# Design review: an antibody Fv against a Burkholderiaceae carboxymuconolactone decarboxylase family protein

Target sequence: MRPRLAPRDRSLVTVSALVANGQVGQIPYHLNRAMDNGLTRDDASEVLTQLAFYAGWPNVFSAMPAFKDVFAKRS

Starting Fv (H: heavy, L: light, numbered sequentially; target residues take no prefix): VH: QVQLVQSGAEVKKPGSSVKVSCKASGGTSKKYATGWVRQAPGQGLEWVGSVFSTPGTANYARKFQGRVTITADKSSNIAYMELTSLRFEDTAVYYCARGDLSEPWYVIFLLLSYMAVWGQGTTVTVSS VL: QSALTQPPSASGSPGQSVTISCTGTYNEIVVFEYVSWYQQHAGKVPKLMIFEVNERPSGVPDRFSGSKSGNTASLTVSGLQAEDEADYYCSSITYSNPHLVFGGGTKLTVL

Modelled complex:
Amino acid sequence: MRPRLAPRDRSLVTVSALVANGQVGQIPYHLNRAMDNGLTRDDASEVLTQLAFYAGWPNVFSAMPAFKDVFAKRS
Amino acid sequence: QVQLVQSGAEVKKPGSSVKVSCKASGGTSKKYATGWVRQAPGQGLEWVGSVFSTPGTANYARKFQGRVTITADKSSNIAYMELTSLRFEDTAVYYCARGDLSEPWYVIFLLLSYMAVWGQGTTVTVSS
Amino acid sequence: QSALTQPPSASGSPGQSVTISCTGTYNEIVVFEYVSWYQQHAGKVPKLMIFEVNERPSGVPDRFSGSKSGNTASLTVSGLQAEDEADYYCSSITYSNPHLVFGGGTKLTVL
């Protein structure tokens, strides 16, 4: 049996909420978990693009360095 | 690798419209932006707007909002900039420029800061 | 009017270093992490020299370098050569909306 949300989908919601709320300090941990659960770099880029339309550009710009750093460390 | 070839020079009357095309060839990137930048005689560079390959939306400088439409036809690999209600001060060279990245992680809007390939320019002259 | 201000001119002798500044105005906030610099020779199309503050595209010599501090980005051209004589434009993205802005340009003269 699985949770109501798949681990990937749950992690996607968590990362999206952190970005939308400007909670940059928690992003590295949860983004790594999302990627361990199958979120790709392309997926993450699209998440940021989508959030720019709904959560505003300032929060997306604030999140981008954390995303870049996580991606660099996982290669 | 990618090359941008623009349509030819245009002479237009005040109040009319111009549509400039920009054909891309040689590039393979799926994530790119095509920007439009103009330069009036003796003046600096001025961003007009851009269109993004995904999701196909355009973004316009505030100065041109309501007078400009930027589109792209992915099947032909041609982008267009249409400027309406032309004025004498719209006389300029209009460049298309492309930002594209090989890395898939970048947010597509960041390509605005990375215009690596430029078309040859299209001179638009507005005169009576 | 522009969110970015550059000096209108700069000059240096061959072999020297010249720094061109690009300063944000309070009219509109830009994201200095994404400052780019373009070189334009007379009658030519612009060429990207620096992106993301200090990154060089392939083929741009390392004597072109960039930095930022506070509300100012800088382009430094070291070992100045005659072919460096051109107009230089900084650009960045506005903070609240992803609009591209250019500085007014700096004419670099090699003495």
């Amino acid at each position: 049996m699985r949770p109501r949300l798949a681990p990937r989908d749950r992690s996607l919601v968590t990362v999206s909420a952190l970005v939308a709320n400007g909670q940059v300090g928690q992003i590295p941990y949860h983004l790594n978990r999302a990627m361990d659960n199958g979120l790709t770099r392309d997926d993450a880029s699209e998440v940021l693009t989508q959030l720019a339309f709904y959560a505003g550009w300032p929060n997306v710009f604030s999140a981008m360095p954390a995303f870049k750093d996580v991606f660099a460390k996982r290669s | 690798q990618v090359q941008l070839v623009q349509s030819g020079a245009e002479v237009k009357k005040p109040g009319s419209s111009v549509k400039v095309s920009c054909k891309a060839s040689g590039g393979t990137s799926k994530k790119y932006a095509t920007g439009w930048v103009r330069q009036a005689p003796g003046q600096g560079l001025e961003w007009v707007g851009s269109v993004f390959s995904t999701p196909g939306t355009a973004n316009y400088a505030r100065k041109f909002q309501g007078r400009v439409t930027i589109t792209a036809d992915k099947s032909s690999n041609i982008a267009y900039m249409e400027l309406t209600s032309l004025r004498f001060e719209d006389t300029a060279v209009y460049y298309c420029a492309r930002g594209d990245l090989s890395e898939p992680w970048y947010v597509i809007f960041l390509l605005l800061s990375y215009m690596a390939v430029w078309g040859q320019g299209t001179t638009v002259t507005v005169s009576s | 009017q522009s969110a970015l201000t550059q000096p209108p001119s700069a000059s240096g002798s061959p072999g020297q270093s010249v720094t061109i500044s690009c300063t944000g105005t309070y009219n509109e906030i830009v994201v200095f992490e994404y400052v780019s610099w373009y070189q334009q020779h007379a009658g030519k199309v612009p060429k990207l020299m620096i992106f993301e503050v200090n990154e060089r595209p392939s083929g741009v010599p390392d004597r072109f370098s960039g930095s930022k501090s506070g509300n100012t980005a800088s382009l430094t051209v070291s070992g100045l050569q005659a072919e460096d004589e051109a107009d230089y434009y900084c650009s960045s993205i506005t903070y609240s909306n992803p609009h591209l802005v250019f500085g007014g340009g700096t004419k670099l003269t090699v003495l």

Every structure and binding effect described here was predicted by computation, not measured.

## CDR-H3 and the light chain

The first design took asparagine in place of H:Val107, methionine in place of H:Ile108 and leucine in place of L:Asn97. Its predicted grip loosened, and it was dropped. H:Val107 had packed against Leu48, Thr49 and Met64, H:Ile108 had rested on Thr49, and L:Asn97 had grazed Trp57. The variant could not be placed reliably, so a polar amide in a largely hydrophobic spot was only a suspect.

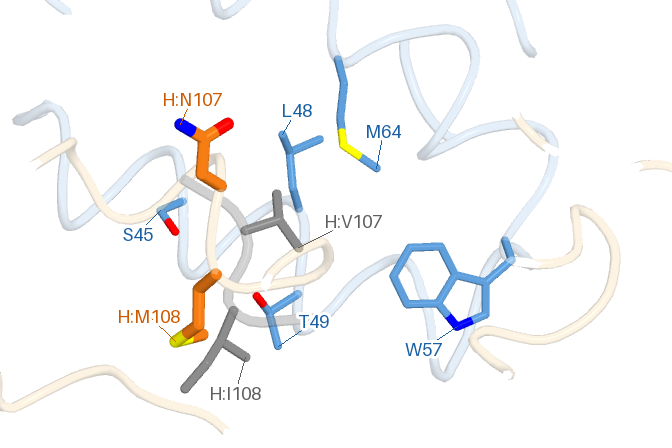
H:Asn107 and H:Met108, laid onto the earlier pose near Leu48, Thr49 and Met64, with old side chains gray, new ones orange and target residues blue. Dashes in these pictures mark polar contacts in a single prediction; the text follows the consensus of the predictions, so the two can differ.

With phenylalanine in place of H:Leu110, asparagine in place of L:Tyr34 and phenylalanine in place of L:Tyr95, the Fv was predicted to bind less readily. H:Leu110 and L:Tyr34 had both covered Met64, and L:Tyr95 had lain against Pro58. Disturbing the cover on Met64 may have hurt, but no trustworthy pose emerged. The starting Fv stayed the running best.

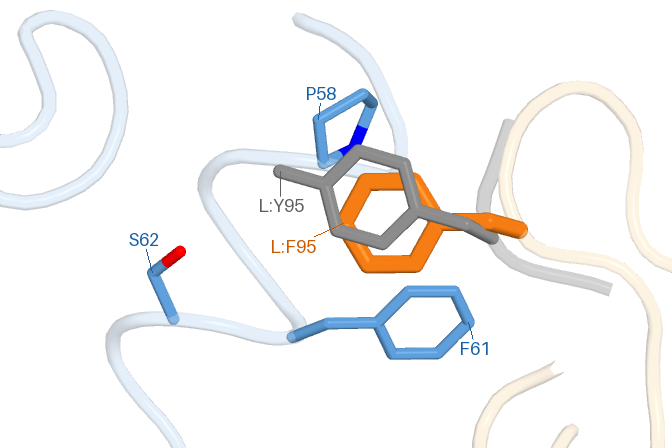
Phenylalanine in place of L:Tyr95, near Pro58, Phe61 and Ser62.

## CDR-H2, CDR-L3 and the aromatic patch

With isoleucine in place of H:Thr54, lysine in place of H:Thr57 and glycine in place of L:Pro98, the modelled association seemed to improve, giving a new running best. H:Ile54 reached Glu46, where threonine had made no steady contact. H:Thr57 had only brushed Phe53, whereas lysine packed on Phe53 and Tyr54 and hydrogen-bonded to Tyr54, plausibly because its long aliphatic stem suited the rings. L:Gly98 gave up most of proline's contact with Trp57. Elsewhere, H:Phe52 picked up Phe53, H:Phe109 traded Phe53 for Val60 and Phe61, and H:Val107 left Met64. The credit could not be divided.

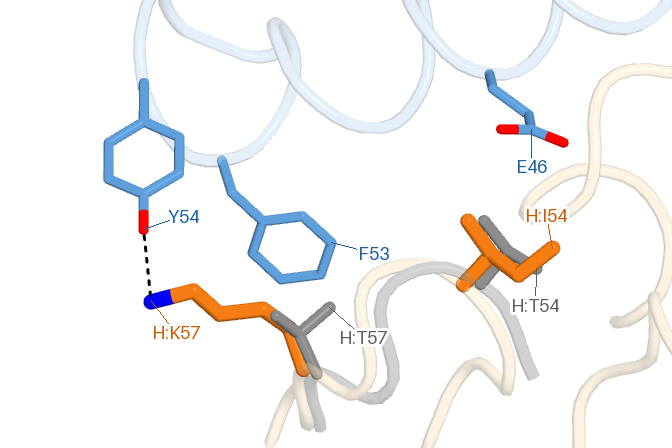
H:Lys57 and H:Ile54 near Glu46, Phe53 and Tyr54, with the old binder laid onto the new pose.

Leucine in place of H:Lys57, with valine in place of L:Gly98, greatly weakened predicted affinity, and both were discarded. Leucine kept Phe53 but lost the packing and hydrogen bond to Tyr54. Valine added packing on Trp57 and Phe61, yet the neighbouring hydrogen bonds from L:Tyr95 to Ser62 and L:Asn97 to Trp57 disappeared, suggesting that CDR-L3 had been displaced.

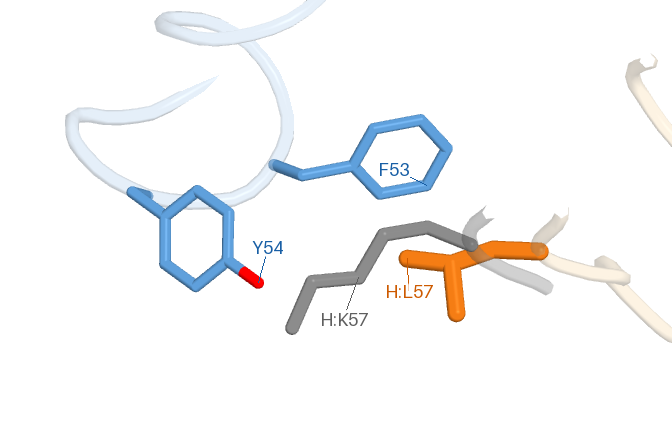
Leucine in place of H:Lys57, beside Phe53 and Tyr54.

## Around Met64 and Pro58

For the variant with methionine in place of H:Pro104, alanine in place of H:Leu110 and glutamate in place of L:Gly98, computed affinity declined, so it was set aside. None of the new residues held a steady contact. Alanine was probably too short to cover Met64 as leucine had, while the other mutations forfeited faint touches on Asp42 and Trp57. H:Val107 also left Leu48, and L:Tyr95 lost its hydrogen bonds.

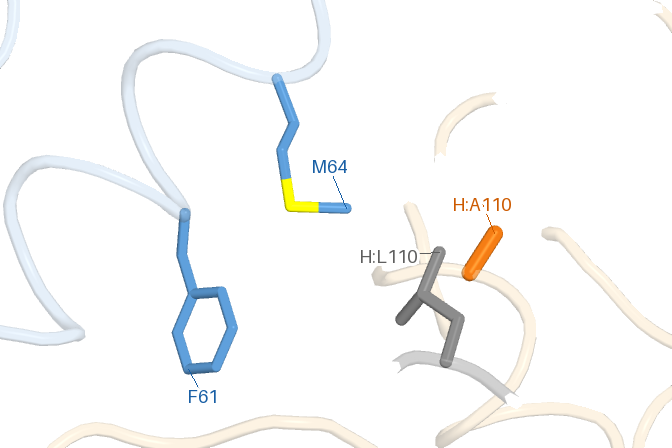
Alanine in place of H:Leu110, near Phe61 and Met64.

The running best was then altered by leucine in place of H:Tyr106 and phenylalanine in place of L:Tyr95. Its predicted grip tightened, and both were carried forward. H:Leu106 merely skimmed Ser45, as tyrosine had. L:Phe95 still packed on Pro58 and Phe61 but, lacking the hydroxyl, lost the hydrogen bonds to Ser62 and the Pro58 backbone. Those bonds therefore looked dispensable, although the contacts did not explain the gain.

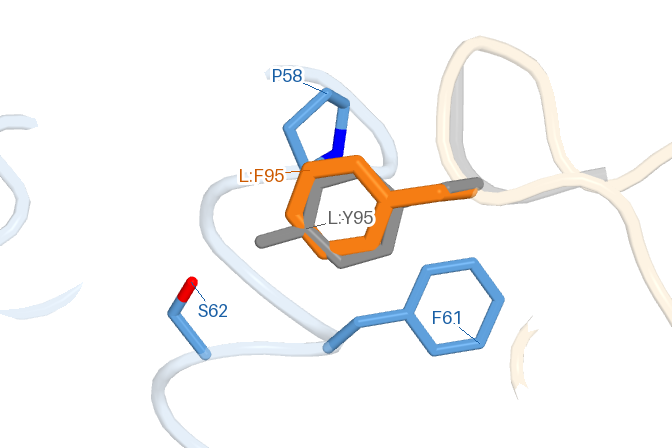
Phenylalanine in place of L:Tyr95, beside Pro58, Phe61 and Ser62.

## The charged edges and the heavy-chain loops

Given arginine in place of H:Lys31, leucine in place of H:Ile108 and leucine in place of L:Asn97, the Fv was predicted to bind about as before, and the running best stood. Lysine had formed salt bridges with Asp42 and Glu46; arginine kept only Asp42. H:Leu108 turned light contact with Ser45 and Thr49 into packing on Thr49 and Trp57, perhaps compensating. L:Leu97 retained the hydrogen bond to Trp57, which ran through the backbone.

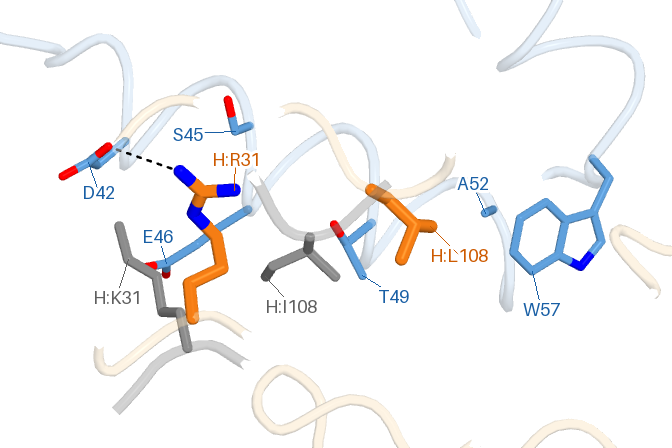
H:Arg31 and H:Leu108, near Asp42, Glu46, Thr49 and Trp57.

With tyrosine in place of H:Phe52, leucine in place of H:Trp105 and glutamate in place of H:Leu106, the modelled association seemed to hold, and none was adopted. H:Tyr52 added Trp57 to its Phe53 contact. The smaller H:Leu105 kept Phe71 but lost Arg41, and H:Glu106 exchanged a faint touch on Ser45 for a salt bridge with Lys68. These gains and losses may have cancelled.

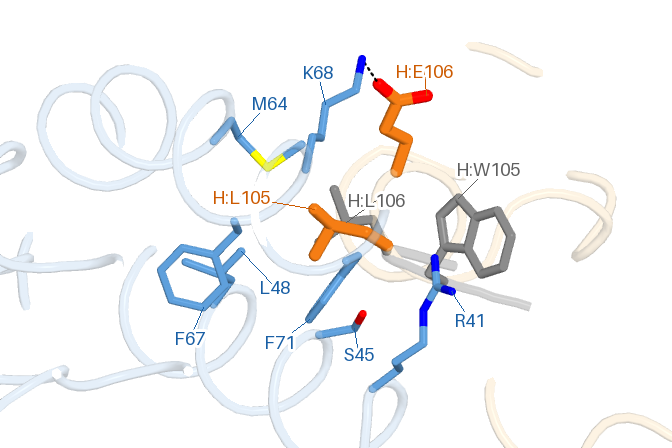
H:Leu105 and H:Glu106, near Arg41, Ser45, Lys68 and Phe71.

Lysine in place of H:Pro55, tryptophan in place of H:Leu112 and valine in place of L:Tyr34 sharply weakened predicted affinity, and the design was dropped. Proline had packed on Phe53, whereas lysine only grazed Gln50. L:Val34 no longer reached Met64, and H:Lys31 lost its salt bridge with Asp42. H:Trp112 packed on Phe53 and Trp57, where leucine had made no steady contact, but the added aromatic surface did not rescue the combination.

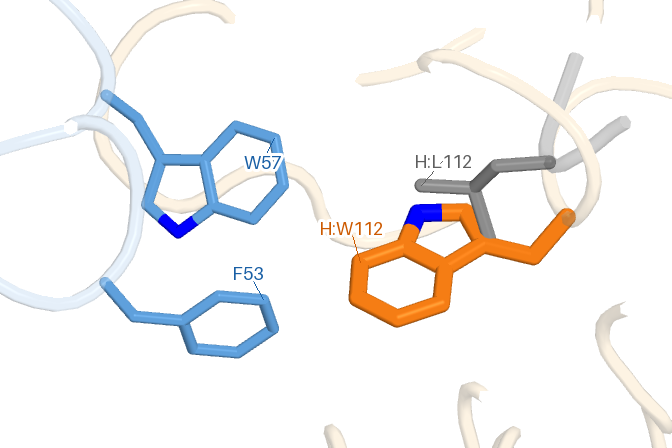
Tryptophan in place of H:Leu112, beside Phe53 and Trp57.

## Leu48 and the periphery

For the variant with alanine in place of H:Val107, isoleucine in place of L:Phe32 and leucine in place of L:Ile93, computed affinity improved, making it the running best. H:Val107 had by then been making a backbone hydrogen bond to Ser45; alanine instead packed on Leu48. Next door, H:Leu106 gained Leu48, Met64 and Phe67, so the smaller side chain may have let the loop settle against this hydrophobic surface. Position L:32 still had no steady contact and L:93 stayed on Phe61, but neither could be excluded as a contributor.

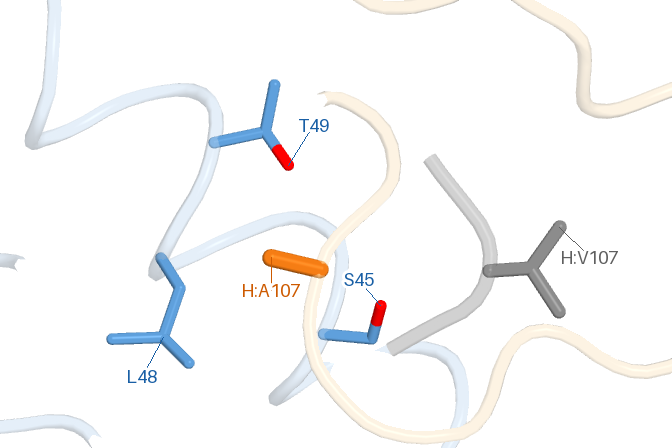
Alanine in place of H:Val107 near Ser45, Leu48 and Thr49, with the old binder laid onto the new pose.

The Fv was next altered by phenylalanine in place of H:Tyr32 and leucine in place of L:Thr94. Its predicted grip stayed much as it was, and neither was kept. Position H:32 had no steady contact with either ring, and L:94 only brushed Phe61 before and after, so the extra hydrophobicity apparently found little to cover.

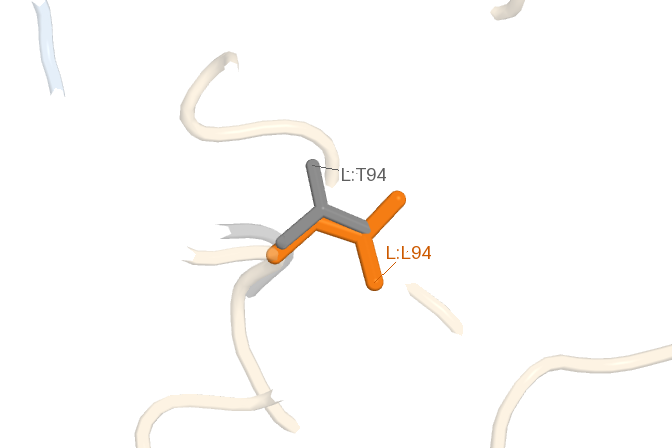
Leucine in place of L:Thr94, with no target residue close enough to draw.

With asparagine in place of H:Ser53, lysine in place of H:Ser102 and valine in place of H:Pro104, the Fv was expected to bind about as readily, leaving the running best unchanged. None of these positions engaged the target steadily before or after, which probably explained their tolerance.

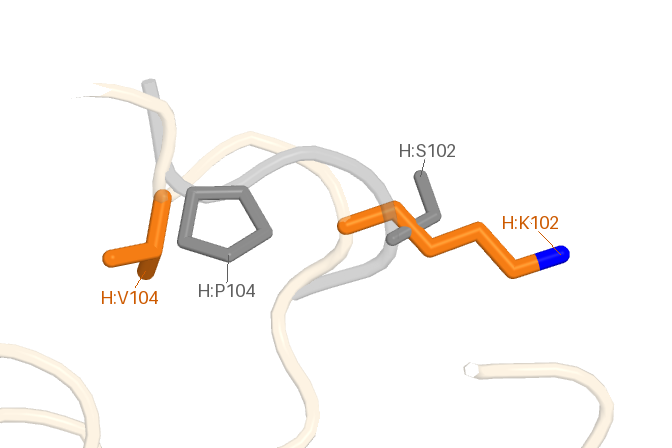
H:Val104 and H:Lys102, with no target residue close enough to draw.

When valine in place of H:Pro104 was paired with leucine in place of L:Thr94, the modelled association again seemed to hold, and the pair was passed over. Valine made a marginal new contact with Arg41, L:94 still skimmed Phe61, and H:Ile108 lost its packing on Thr49 without evident cost.

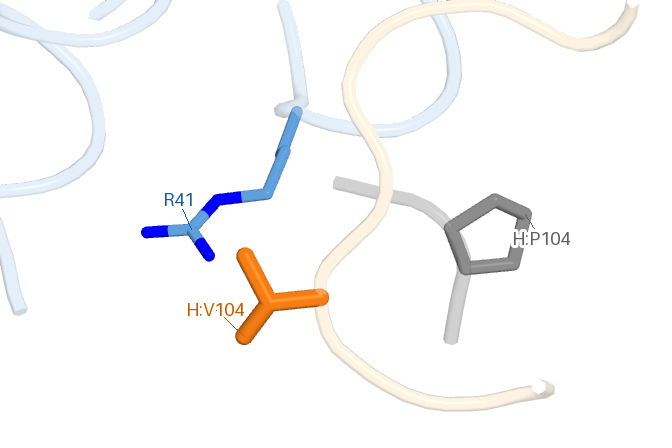
Valine in place of H:Pro104 near Arg41, with the old binder laid onto the new pose.

## The surface around Trp57 and Phe61

Valine in place of H:Pro104, tyrosine in place of H:Phe109 and glutamate in place of L:Gly98 severely weakened predicted affinity, and all were rejected. H:Phe109 had packed among Thr49, Ala52, Trp57, Val60, Phe61 and Met64. Tyrosine lost Thr49, Ala52 and Val60, perhaps because its hydroxyl fitted poorly in a mostly nonpolar pocket. L:Glu98 lost glycine's light touch on Trp57 and Phe61. The H:Lys31 bridge to Asp42 also went, as did backbone hydrogen bonds to Thr49 and Trp57. H:Val104 made no steady contact and had been tolerated before, so suspicion fell on the other mutations.

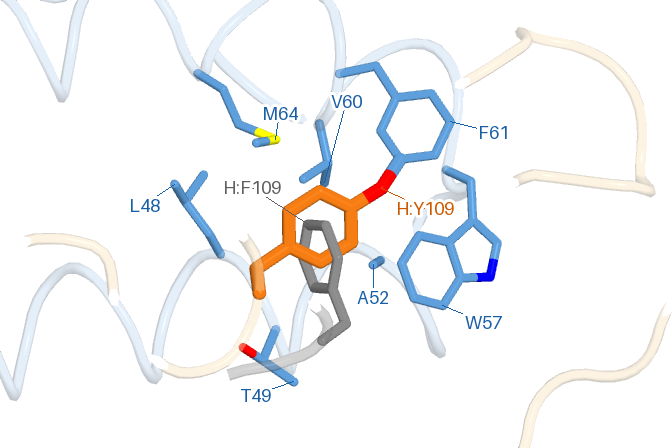
Tyrosine in place of H:Phe109, among Thr49, Ala52, Trp57, Val60, Phe61 and Met64.

For the variant with threonine in place of H:Lys57, leucine in place of L:Ile32 and phenylalanine in place of L:Gly98, computed affinity declined steeply, and the running best stood. Threonine surrendered Phe53 and Tyr54, while L:32 remained without steady contact. L:Phe98 packed on Trp57 and Phe61, but H:Lys31 and H:Ile54 lost their hold on Glu46, and H:Leu106 left Leu48. Bulk at L:98 may have shifted the whole Fv.

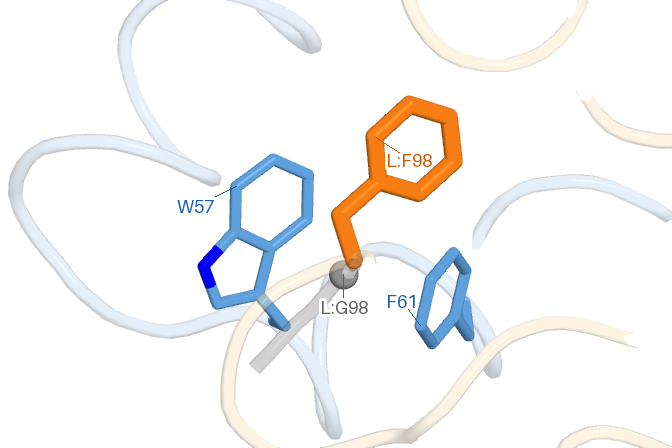
Phenylalanine in place of L:Gly98, beside Trp57 and Phe61.

## What the target wants

The overall best was the design that introduced H:Ala107. It also carried H:Ile54, H:Lys57, H:Leu106, L:Ile32, L:Leu93, L:Phe95 and L:Gly98, had a confidently modelled interface, and was predicted to bind far better than the start.

Final sequence: VH: QVQLVQSGAEVKKPGSSVKVSCKASGGTSKKYATGWVRQAPGQGLEWVGSVFSIPGKANYARKFQGRVTITADKSSNIAYMELTSLRFEDTAVYYCARGDLSEPWLAIFLLLSYMAVWGQGTTVTVSS VL: QSALTQPPSASGSPGQSVTISCTGTYNEIVVIEYVSWYQQHAGKVPKLMIFEVNERPSGVPDRFSGSKSGNTASLTVSGLQAEDEADYYCSSLTFSNGHLVFGGGTKLTVL

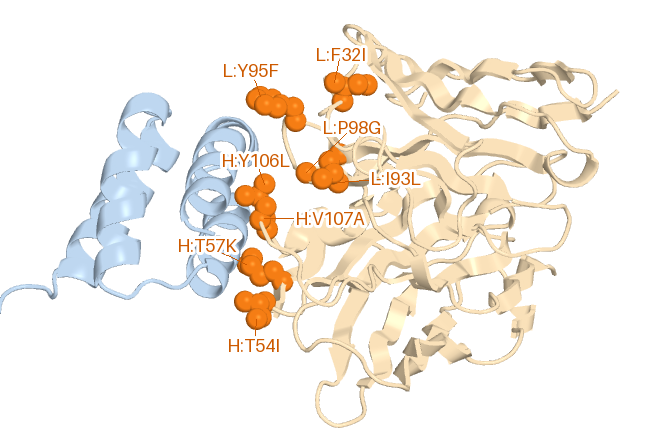
The final complex, with the target pale blue, the binder pale orange and side chains that differ from the start as orange spheres.

The predictions favored hydrophobic packing across the target's helices. Phenylalanine at H:109 filled the central pocket, H:Leu106 beside a small H:Ala107 covered Leu48, and H:Leu110 and L:Tyr34 covered Met64. L:Phe95 lay on Pro58 and Phe61, with L:Val31 and L:Leu93 also on Phe61. At the edges, the predictions favored a positive charge at H:31 facing Asp42 and Glu46, isoleucine at H:54 against Glu46, H:Phe52 and H:Pro55 on Phe53, and a long lysine at H:57 reaching Tyr54.

They disfavored designs that shortened H:Lys57, added a hydroxyl at H:109, altered the cover on Met64 or replaced L:Gly98, even when the replacement added packing. Mutations at the periphery mostly made little difference. Because mutations always came in groups, each of these preferences remained an inference.